The target is a hemerythrin-like domain-containing protein.

Target sequence: MKMKWASEYNTGIDVIDEQHKRILDYINEIDDVKDEEDRRRIKDVLDNIIDYTQSHFTFEESLQEEADYKYRVPHKRVHDLFIKKIELYRERFEMGHTIEAELQEILAKWLINHIQHDDADYVGAVKENMMGIIREKEKKKGKNWFARFFS

Starting minibinder sequence: MRFTLEELEELIFSGDVEPSQLKKKKETVKFLKKIKKNGDLTKREKVLVFFLIMQLIVQIKKIEKQIKESQ

Co-folded model of the target and the binder:
């Protein structure tokens, strides 16, 4: 069964929220292909889930690193363990096991829990550090540094 | 167009995506691109400004979709 996006899953960083929605879309694609006898379609969906989720985690970890988020290392550990779990399911799939419905349920539940507990924690630090760059340059460069870019 | 740092932060992060804001958000993207190019930023600082730009681009796309759907 496909899971719908809900507004309470939004972190408030729009690019992260769109990436989360995209991951959920890939997870929901499992429902479209789970009864296919042609396992190439199932494999393609699994590969897309892994590729996009890894890219998203790398992007998120970069935000956390640039923001000096104090729990970056344990957050990355959570990401690494989840990728490893997905890869184990892909290995079972390649051995011929039927894993699609089980994997879809696990991924969707994990994603929402991760967003609401782990990602919500870092968003404040990221927002503050993104704006802090401009504030610090204004302080260091003196009056009107910020204003000179108006036109 | 002029704004304070506080007004900039609110524009970027309030979550407000009203069509009346489209012009201001587009101008702010141009403003941030000037800062990224000409602001004497380190590589790391340029990456963080790029994230601010991305935040606005996502909002702009949402607004443009609303306008297209209302036509």
């Amino acid at each position: 069964m496909k899971m719908k996006w809900a507004s309470e899953y939004n972190t408030g960083i729009d690019v992260i929220d769109e990436q989360h929605k995209r991951i959920l879309d890939y997870i929901n694609e499992i429902d479209d292909v789970k009864d296919e006898e042609d396992r190439r379609r199932i494999k393609d969906v699994l590969d897309n889930i892994i590729d996009y989720t890894q890219s998203h985690f790398t992007f998120e970890e970069s935000l956390q690193e640039e923001a000096d988020y104090k729990y970056r290392v344990p957050h990355k550990r959570v990401h690494d363990l989840f990728i490893k779990k997905i890869e184990l399911y892909r290995e079972r799939f390649e051995m011929g096991h039927t894993i699609e419905a089980e994997l879809q349920e696990i991924l969707a539940k994990w994603l929402i829990n991760h967003i609401q507990h782990d990602d919500a924690d870092y968003v404040g630090a990221v927002k503050e550090n993104m704006m802090g760059i401009i504030r610090e340059k204004e302080k260091k460069k003196g009056k009107n540094w910020f204003a000179r870019f108006f036109s | 167009m002029r704004f304070t740092l506080e007004e900039l932060e609110e524009l970027i992060f309030s979550g407000d995506v009203e069509p009346s804001q489209l012009k201001k958000k587009k101008e702010t993207v141009k403003f941030l691109k000037k800062i990224k190019k000409n602001g004497d930023l380190t590589k790391r600082e340029k990456v963080l400004v790029f994230f601010l730009i991305m935040q606005l681009i996502v909002q702009i796309k949402k607004i443009e979709k609303q306008i297209k759907e209302s036509q």

None of these binders has been made or tested, so every structure and binding effect is a prediction.

The first step changes Arg44 to Lys in the binder's third helix. The arginine forms salt bridges with the target's Glu66 and Asp68 and a hydrogen bond to the Glu66 backbone. As a result of this mutation, predicted affinity increases, and the variant becomes the reference, the design against which the next step is judged. Lys44 gives up those polar contacts and rests against target Ile133. The whole binder also shifts, so the gain may reflect the new seating more than the lysine's own contact.

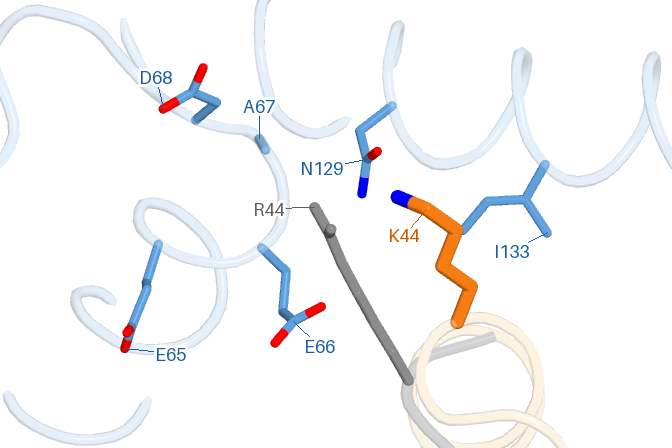
Arg44 to Lys near target Glu66, Asp68 and Ile133, with the old side chain gray, the new one orange and target residues blue. Each close-up shows one of several predicted models, with close polar atoms joined by dashes; the text counts only contacts that most of the models share.

Next comes Leu8 to Phe in the first helix, where the leucine lies against the target's Ile134, Phe149 and Phe150. The predicted binding outlook is positive, and Phe8 is kept. It has the same partners, so the larger ring probably fills this hydrophobic patch more fully. Binder Glu45 also gains a hydrogen bond to target Trp145.

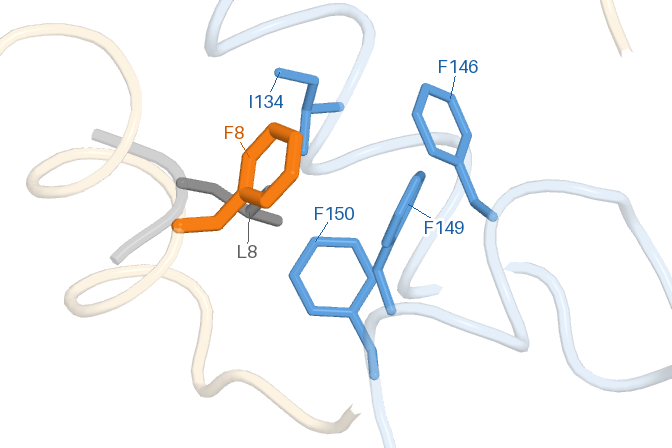
Leu8 to Phe beside target Ile134, Phe149 and Phe150.

Arg2 to Tyr alters a residue in the binder's opening loop that touches target Ser151. This variant is expected to lose affinity, so Arg2 stays. The tyrosine adds contacts with target Arg148 and Phe150, but the hydrogen bond from binder Glu45 disappears. Extra contact at the edge may not repay a disturbance elsewhere.

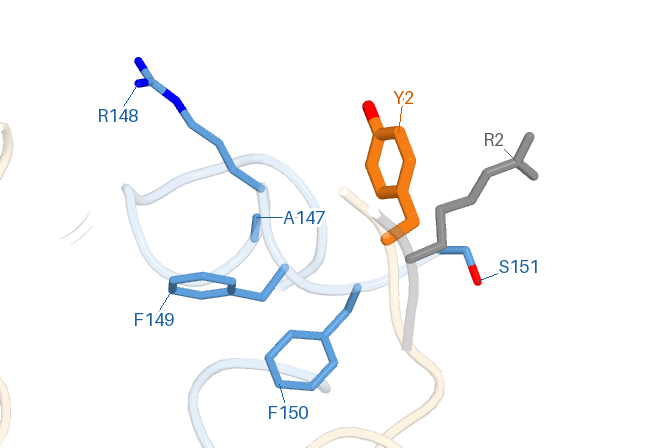
Arg2 to Tyr beside target Arg148, Phe150 and Ser151.

Leu48 to Met acts on the third helix, where the leucine nestles among the target's Met130, Ile133, Ile134 and Phe146. The binder bearing Met48 is predicted to underperform the reference and is set aside. Methionine trades Ile134 for Trp145, and the Glu45 hydrogen bond is again lost. A flexible, unbranched chain may fit here less snugly.

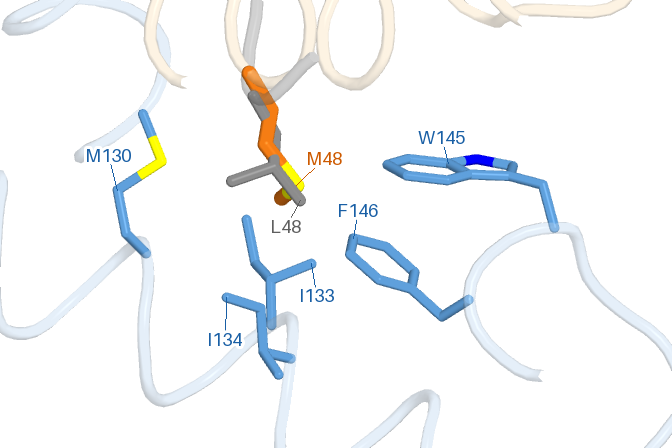
Leu48 to Met among target Met130, Ile133, Ile134, Trp145 and Phe146.

In the second helix, Leu32 to Ala shortens a side chain that touches the target's Trp145 and Phe149. Taken on its own, the mutation appears to strongly disfavor predicted binding, and it is dropped. No reliable bound arrangement emerges. Alanine is probably too small to pack against these rings or to support the binder's own core.

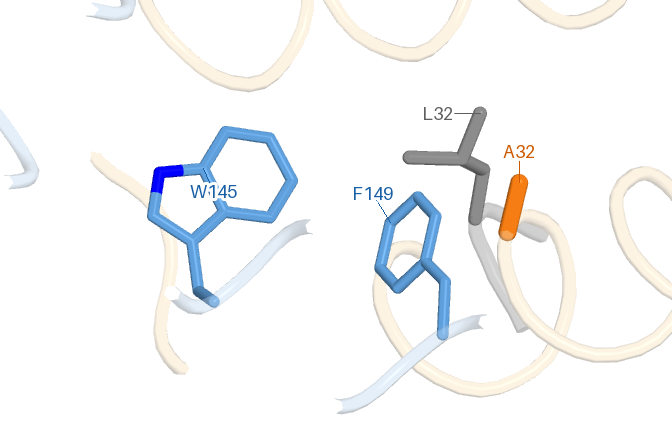
Leu32 to Ala with target Trp145 and Phe149.

Leu5 to Arg puts a charge on the first helix, where the leucine contacts the target's Ile134, Arg135, Glu138 and Phe150. Predicted affinity is compromised, and the reference stands. The arginine makes a salt bridge with Glu138 but loses the leucine's packing. A long, charged side chain seems ill suited to this partly hydrophobic spot beside Arg135.

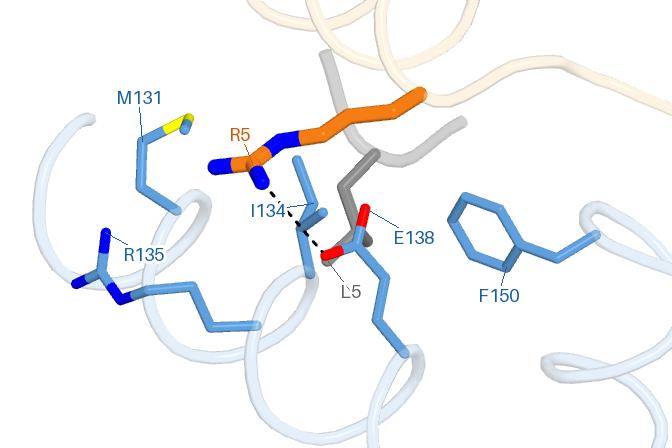
Leu5 to Arg near target Ile134, Arg135, Glu138 and Phe150.

The next step combines Phe3 to Met, Leu48 to Tyr and Gln55 to Asn. Phe3 lies on the target's Phe149 and Phe150, Leu48 sits in its hydrophobic cluster, and Gln55 hydrogen-bonds to target Asp14 and the backbone of Asp14 and Val15. With these mutations, computed affinity increases, and all three enter the reference. Met3 loses the ring packing but retains a backbone bond to Phe149, while Asn55 preserves the bonds to the target backbone. Tyr48 packs against target Leu63, Glu66, Met130 and Ile133, and hydrogen-bonds to Asn129 and the Ala67 backbone. A ring with a polar tip plausibly suits this mixed surface, though no single mutation can be credited.

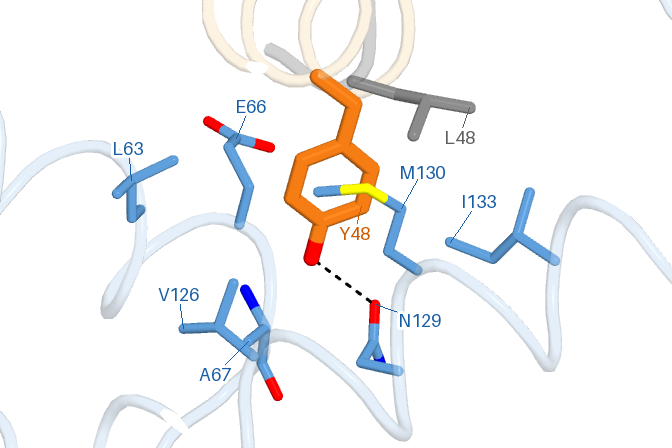
Leu48 to Tyr among target Leu63, Glu66, Ala67, Asn129, Met130 and Ile133.

Phe13 to Val comes together with Met54 to Leu. Phe13, in the first helix, covers the target's Ile13, Lys127 and Met131, whereas Met54, in the third, only grazes Val15. The predicted outlook is strongly negative, and neither is kept. Leu54 packs against target Val15 and Phe59, but Val13 scarcely reaches the target, and binder Glu9 loses its salt bridge to Lys127. The missing ring is the likelier cause, although the pair is not separated.

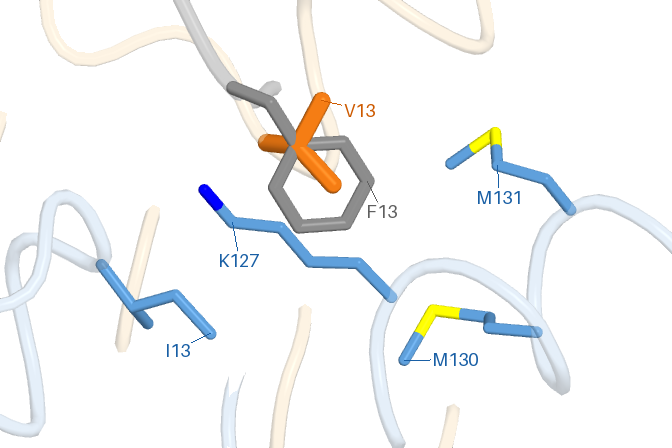
Phe13 to Val near target Ile13, Lys127 and Met131.

Glu9 to His, Met54 to Ile and Asn55 to Ile follow as a group. Glu9 pairs with target Lys127 and touches Met131, Met54 brushes Val15, and Asn55 bonds to the backbone of Asp14 and Val15. The variant is expected to lose much of its affinity and is discarded. No dependable complex is found. Histidine lacks the negative charge and isoleucine has no hydrogen-bonding side chain, so either polar loss could contribute.

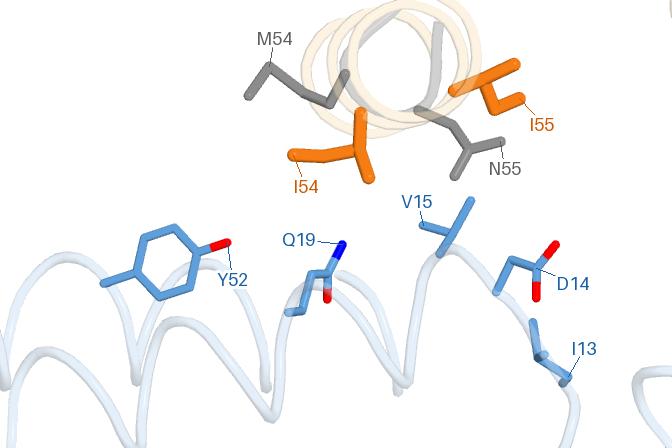
Asn55 to Ile and Met54 to Ile near target Ile13, Asp14 and Val15.

Leu32 to Phe is paired with Asp40 to Pro. Leu32 still touches the target's Trp145 and Phe149, while Asp40, in the loop before the third helix, has no lasting target contact. The binder bearing both is predicted to outperform the reference and replaces it. Phe32 lies against Trp145, and Pro40 stays clear of the target. The contacts explain little, though better aromatic packing or a stiffer loop could help.

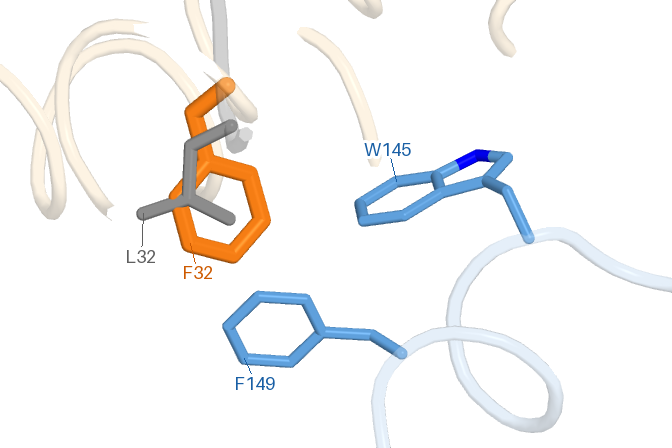
Leu32 to Phe with target Trp145 and Phe149.

Leu5 to Ala trims the leucine facing the target's Ile134, Arg135, Glu138 and Phe150. By itself, this mutation appears to favor predicted binding, and it is carried forward. Ala5 retains all those partners except Phe150, and its backbone hydrogen-bonds to Glu138. Nearby, binder Met3 and Phe8 gain contacts with target Trp145. A small side chain may let the helix settle closer, which also fits the poorer result with arginine.

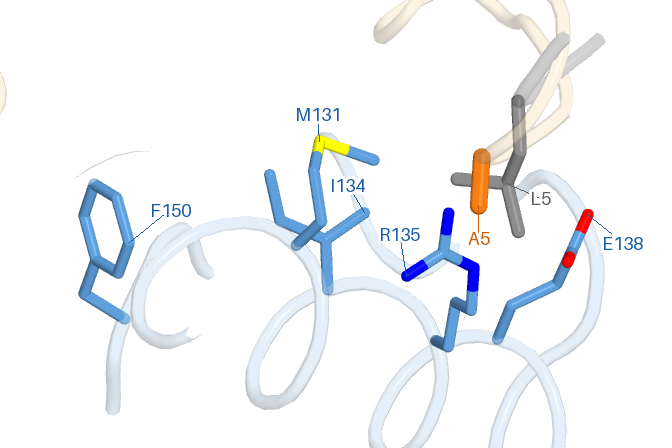
Leu5 to Ala near target Ile134, Arg135, Glu138 and Phe150.

Gly39 to Glu changes a loop residue with no regular target contact. Predicted affinity is severely compromised, so Gly39 remains. The variant has no well-defined placement on the target. Contacts cannot explain this, but glycine may allow a turn that other residues make only with strain.

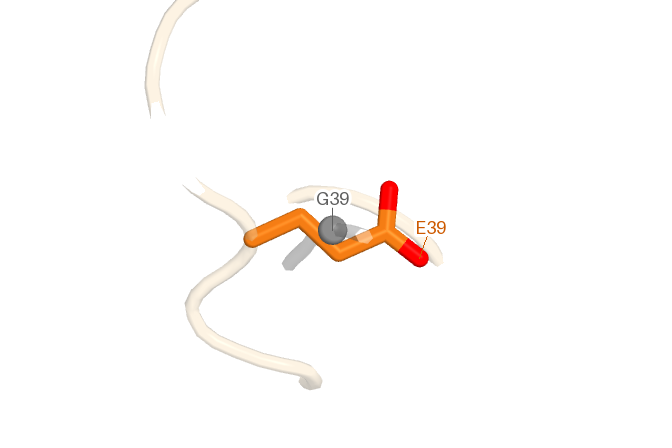
Gly39 to Glu laid onto the earlier design's pose, with no target residue close enough to draw.

Glu6 to Asp shortens a first-helix residue that has no consistent target partner. After this mutation, modelled affinity holds about level, and the reference keeps Glu6. The aspartate forms a salt bridge with target Arg135, while binder Ala5 loses touch with Ile134. The effects may cancel, or an exposed ion pair may simply be worth little.

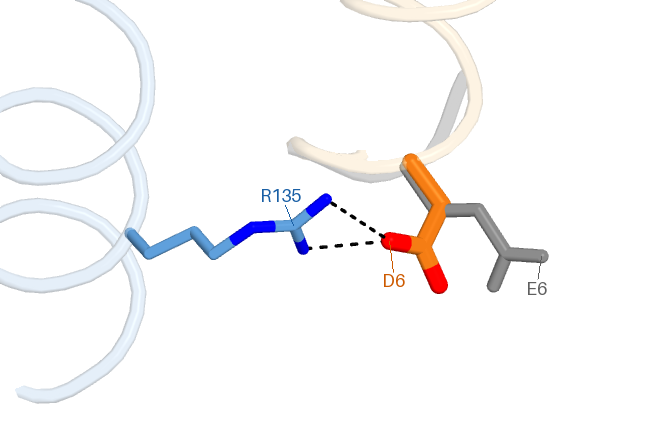
Glu6 to Asp beside target Arg135.

Leu52 to Lys replaces a third-helix side chain packed against the target's Met130 and Phe150. The computed outlook is sharply negative, and Leu52 is retained. No convincing binding mode remains, probably because burying a charge among nonpolar residues is costly.

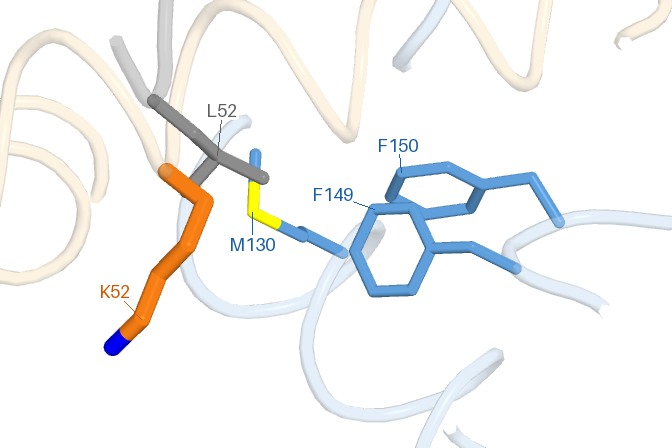
Leu52 to Lys laid onto the earlier design's pose, near target Met130, Phe149 and Phe150.

Glu45 to Asp and Phe50 to Trp both fall in the third helix, where Glu45 leans on target Phe150 and Phe50 on target Phe59. This variant is predicted to lose a great deal of affinity and is not adopted. Its position on the target is uncertain. Aspartate has less reach and suits helices less well, and tryptophan could crowd its neighbors, but their effects cannot be separated.

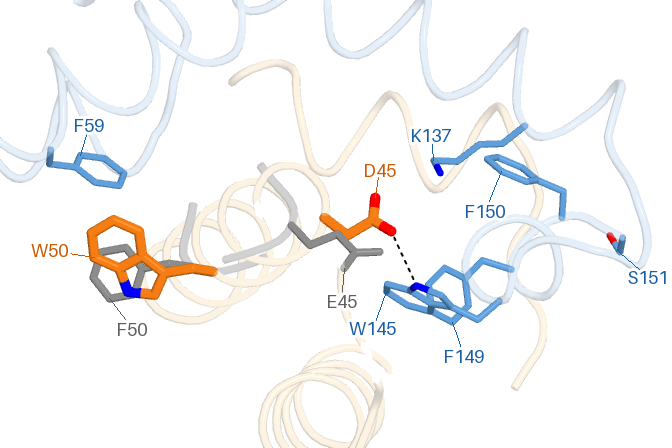
Glu45 to Asp and Phe50 to Trp with target Phe59, Lys137 and Phe150.

Phe32 to Leu accompanies Val58 to Thr. Phe32 now contacts target Phe146, and Val58, in the third helix, rests on Asp14, Val15 and Glu18. The binder bearing this pair is predicted to fall far below the reference, and both are rejected. It shifts on the target, Leu32 makes no stable contact, and Thr58 keeps the valine's partners. Losing the ring may loosen the aromatic packing, although the more polar threonine could share responsibility.

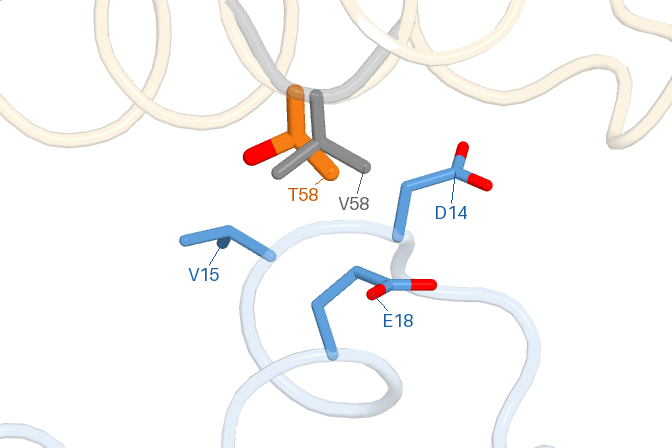
Val58 to Thr beside target Asp14, Val15 and Glu18.

Phe50 to Pro removes the ring that touches target Phe59. Taken alone, it appears neutral for predicted binding, and the reference is unchanged. Pro50 has no persistent target contact, but binder Met54 picks up Phe59 and Lys44 pairs with target Glu66. These may compensate, a surprising result since proline usually disrupts helices.

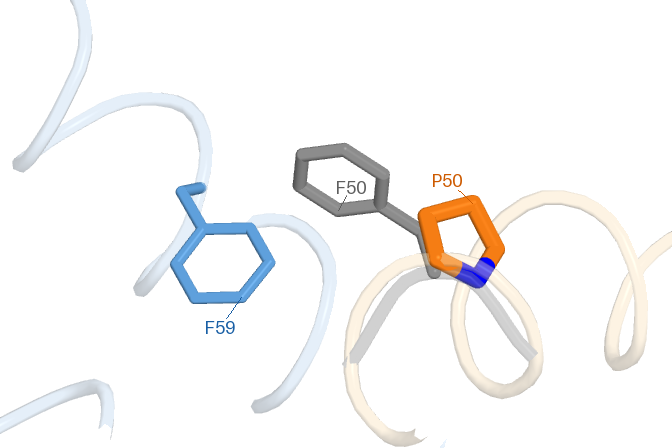
Phe50 to Pro beside target Phe59.

Ala5 to Ser, Thr28 to Met and Val58 to Arg touch all three helices. Ala5 fits against the target's Ile134, Arg135 and Glu138, Thr28 just reaches Phe146, and Val58 contacts Asp14, Val15 and Glu18. Predicted affinity is badly compromised, and none is kept. No trustworthy complex results. Added polarity or bulk at close-fitting sites may be responsible, but the cause is not isolated.

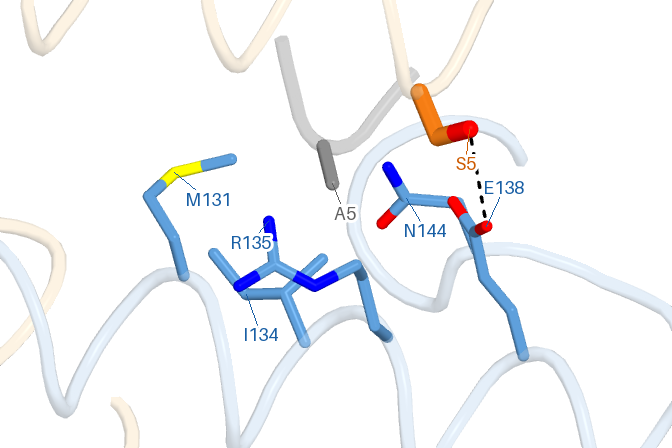
Ala5 to Ser near target Ile134, Arg135 and Glu138.

The best design overall is the reference established by Leu5 to Ala, and it is predicted to bind far better than the start. It carries Met3, Ala5, Phe8, Phe32, Pro40, Lys44, Tyr48 and Asn55.

Final sequence: MRMTAEEFEELIFSGDVEPSQLKKKKETVKFFKKIKKNGPLTKKEKVYVFFLIMNLIVQIKKIEKQIKESQ

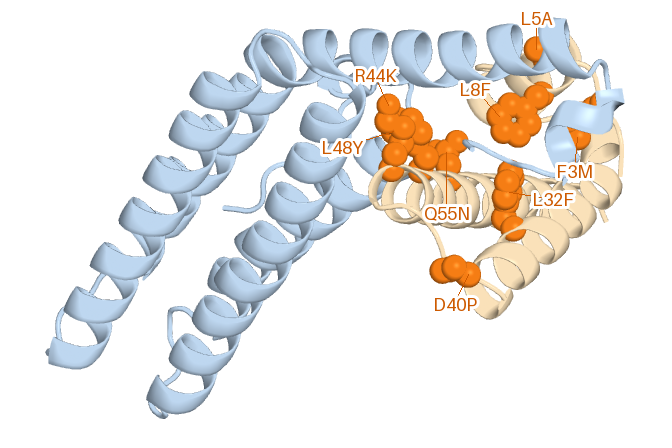
The final complex, with the target pale blue, the binder pale orange and side chains that differ from the start as orange spheres.

For this target, the predictions favor a hydrophobic center with aromatic support. Binder Phe8 and Phe32 meet the target region around Trp145 and Phe146, while Phe13, Phe51 and Leu52 gather around target Met130. Binder position 5 does best small, and position 48 accommodates a tyrosine that both packs and hydrogen-bonds. Around this center, binder Lys44 lies against target Glu66 and Ile133, Glu9 pairs with Lys127 and Arg135, and Asn55, Gln59 and Lys62 make polar contacts around Asp14. Support for Phe13, Phe32, Tyr48 and Asn55 comes from combined mutations and is less certain.

The predictions argue against a positive charge at binder position 5 or 52, methionine at 48, tyrosine at 2, a small side chain at 32 and probably 13, and glutamate in place of Gly39. They reward close fit and an intact binder shape more consistently than added salt bridges.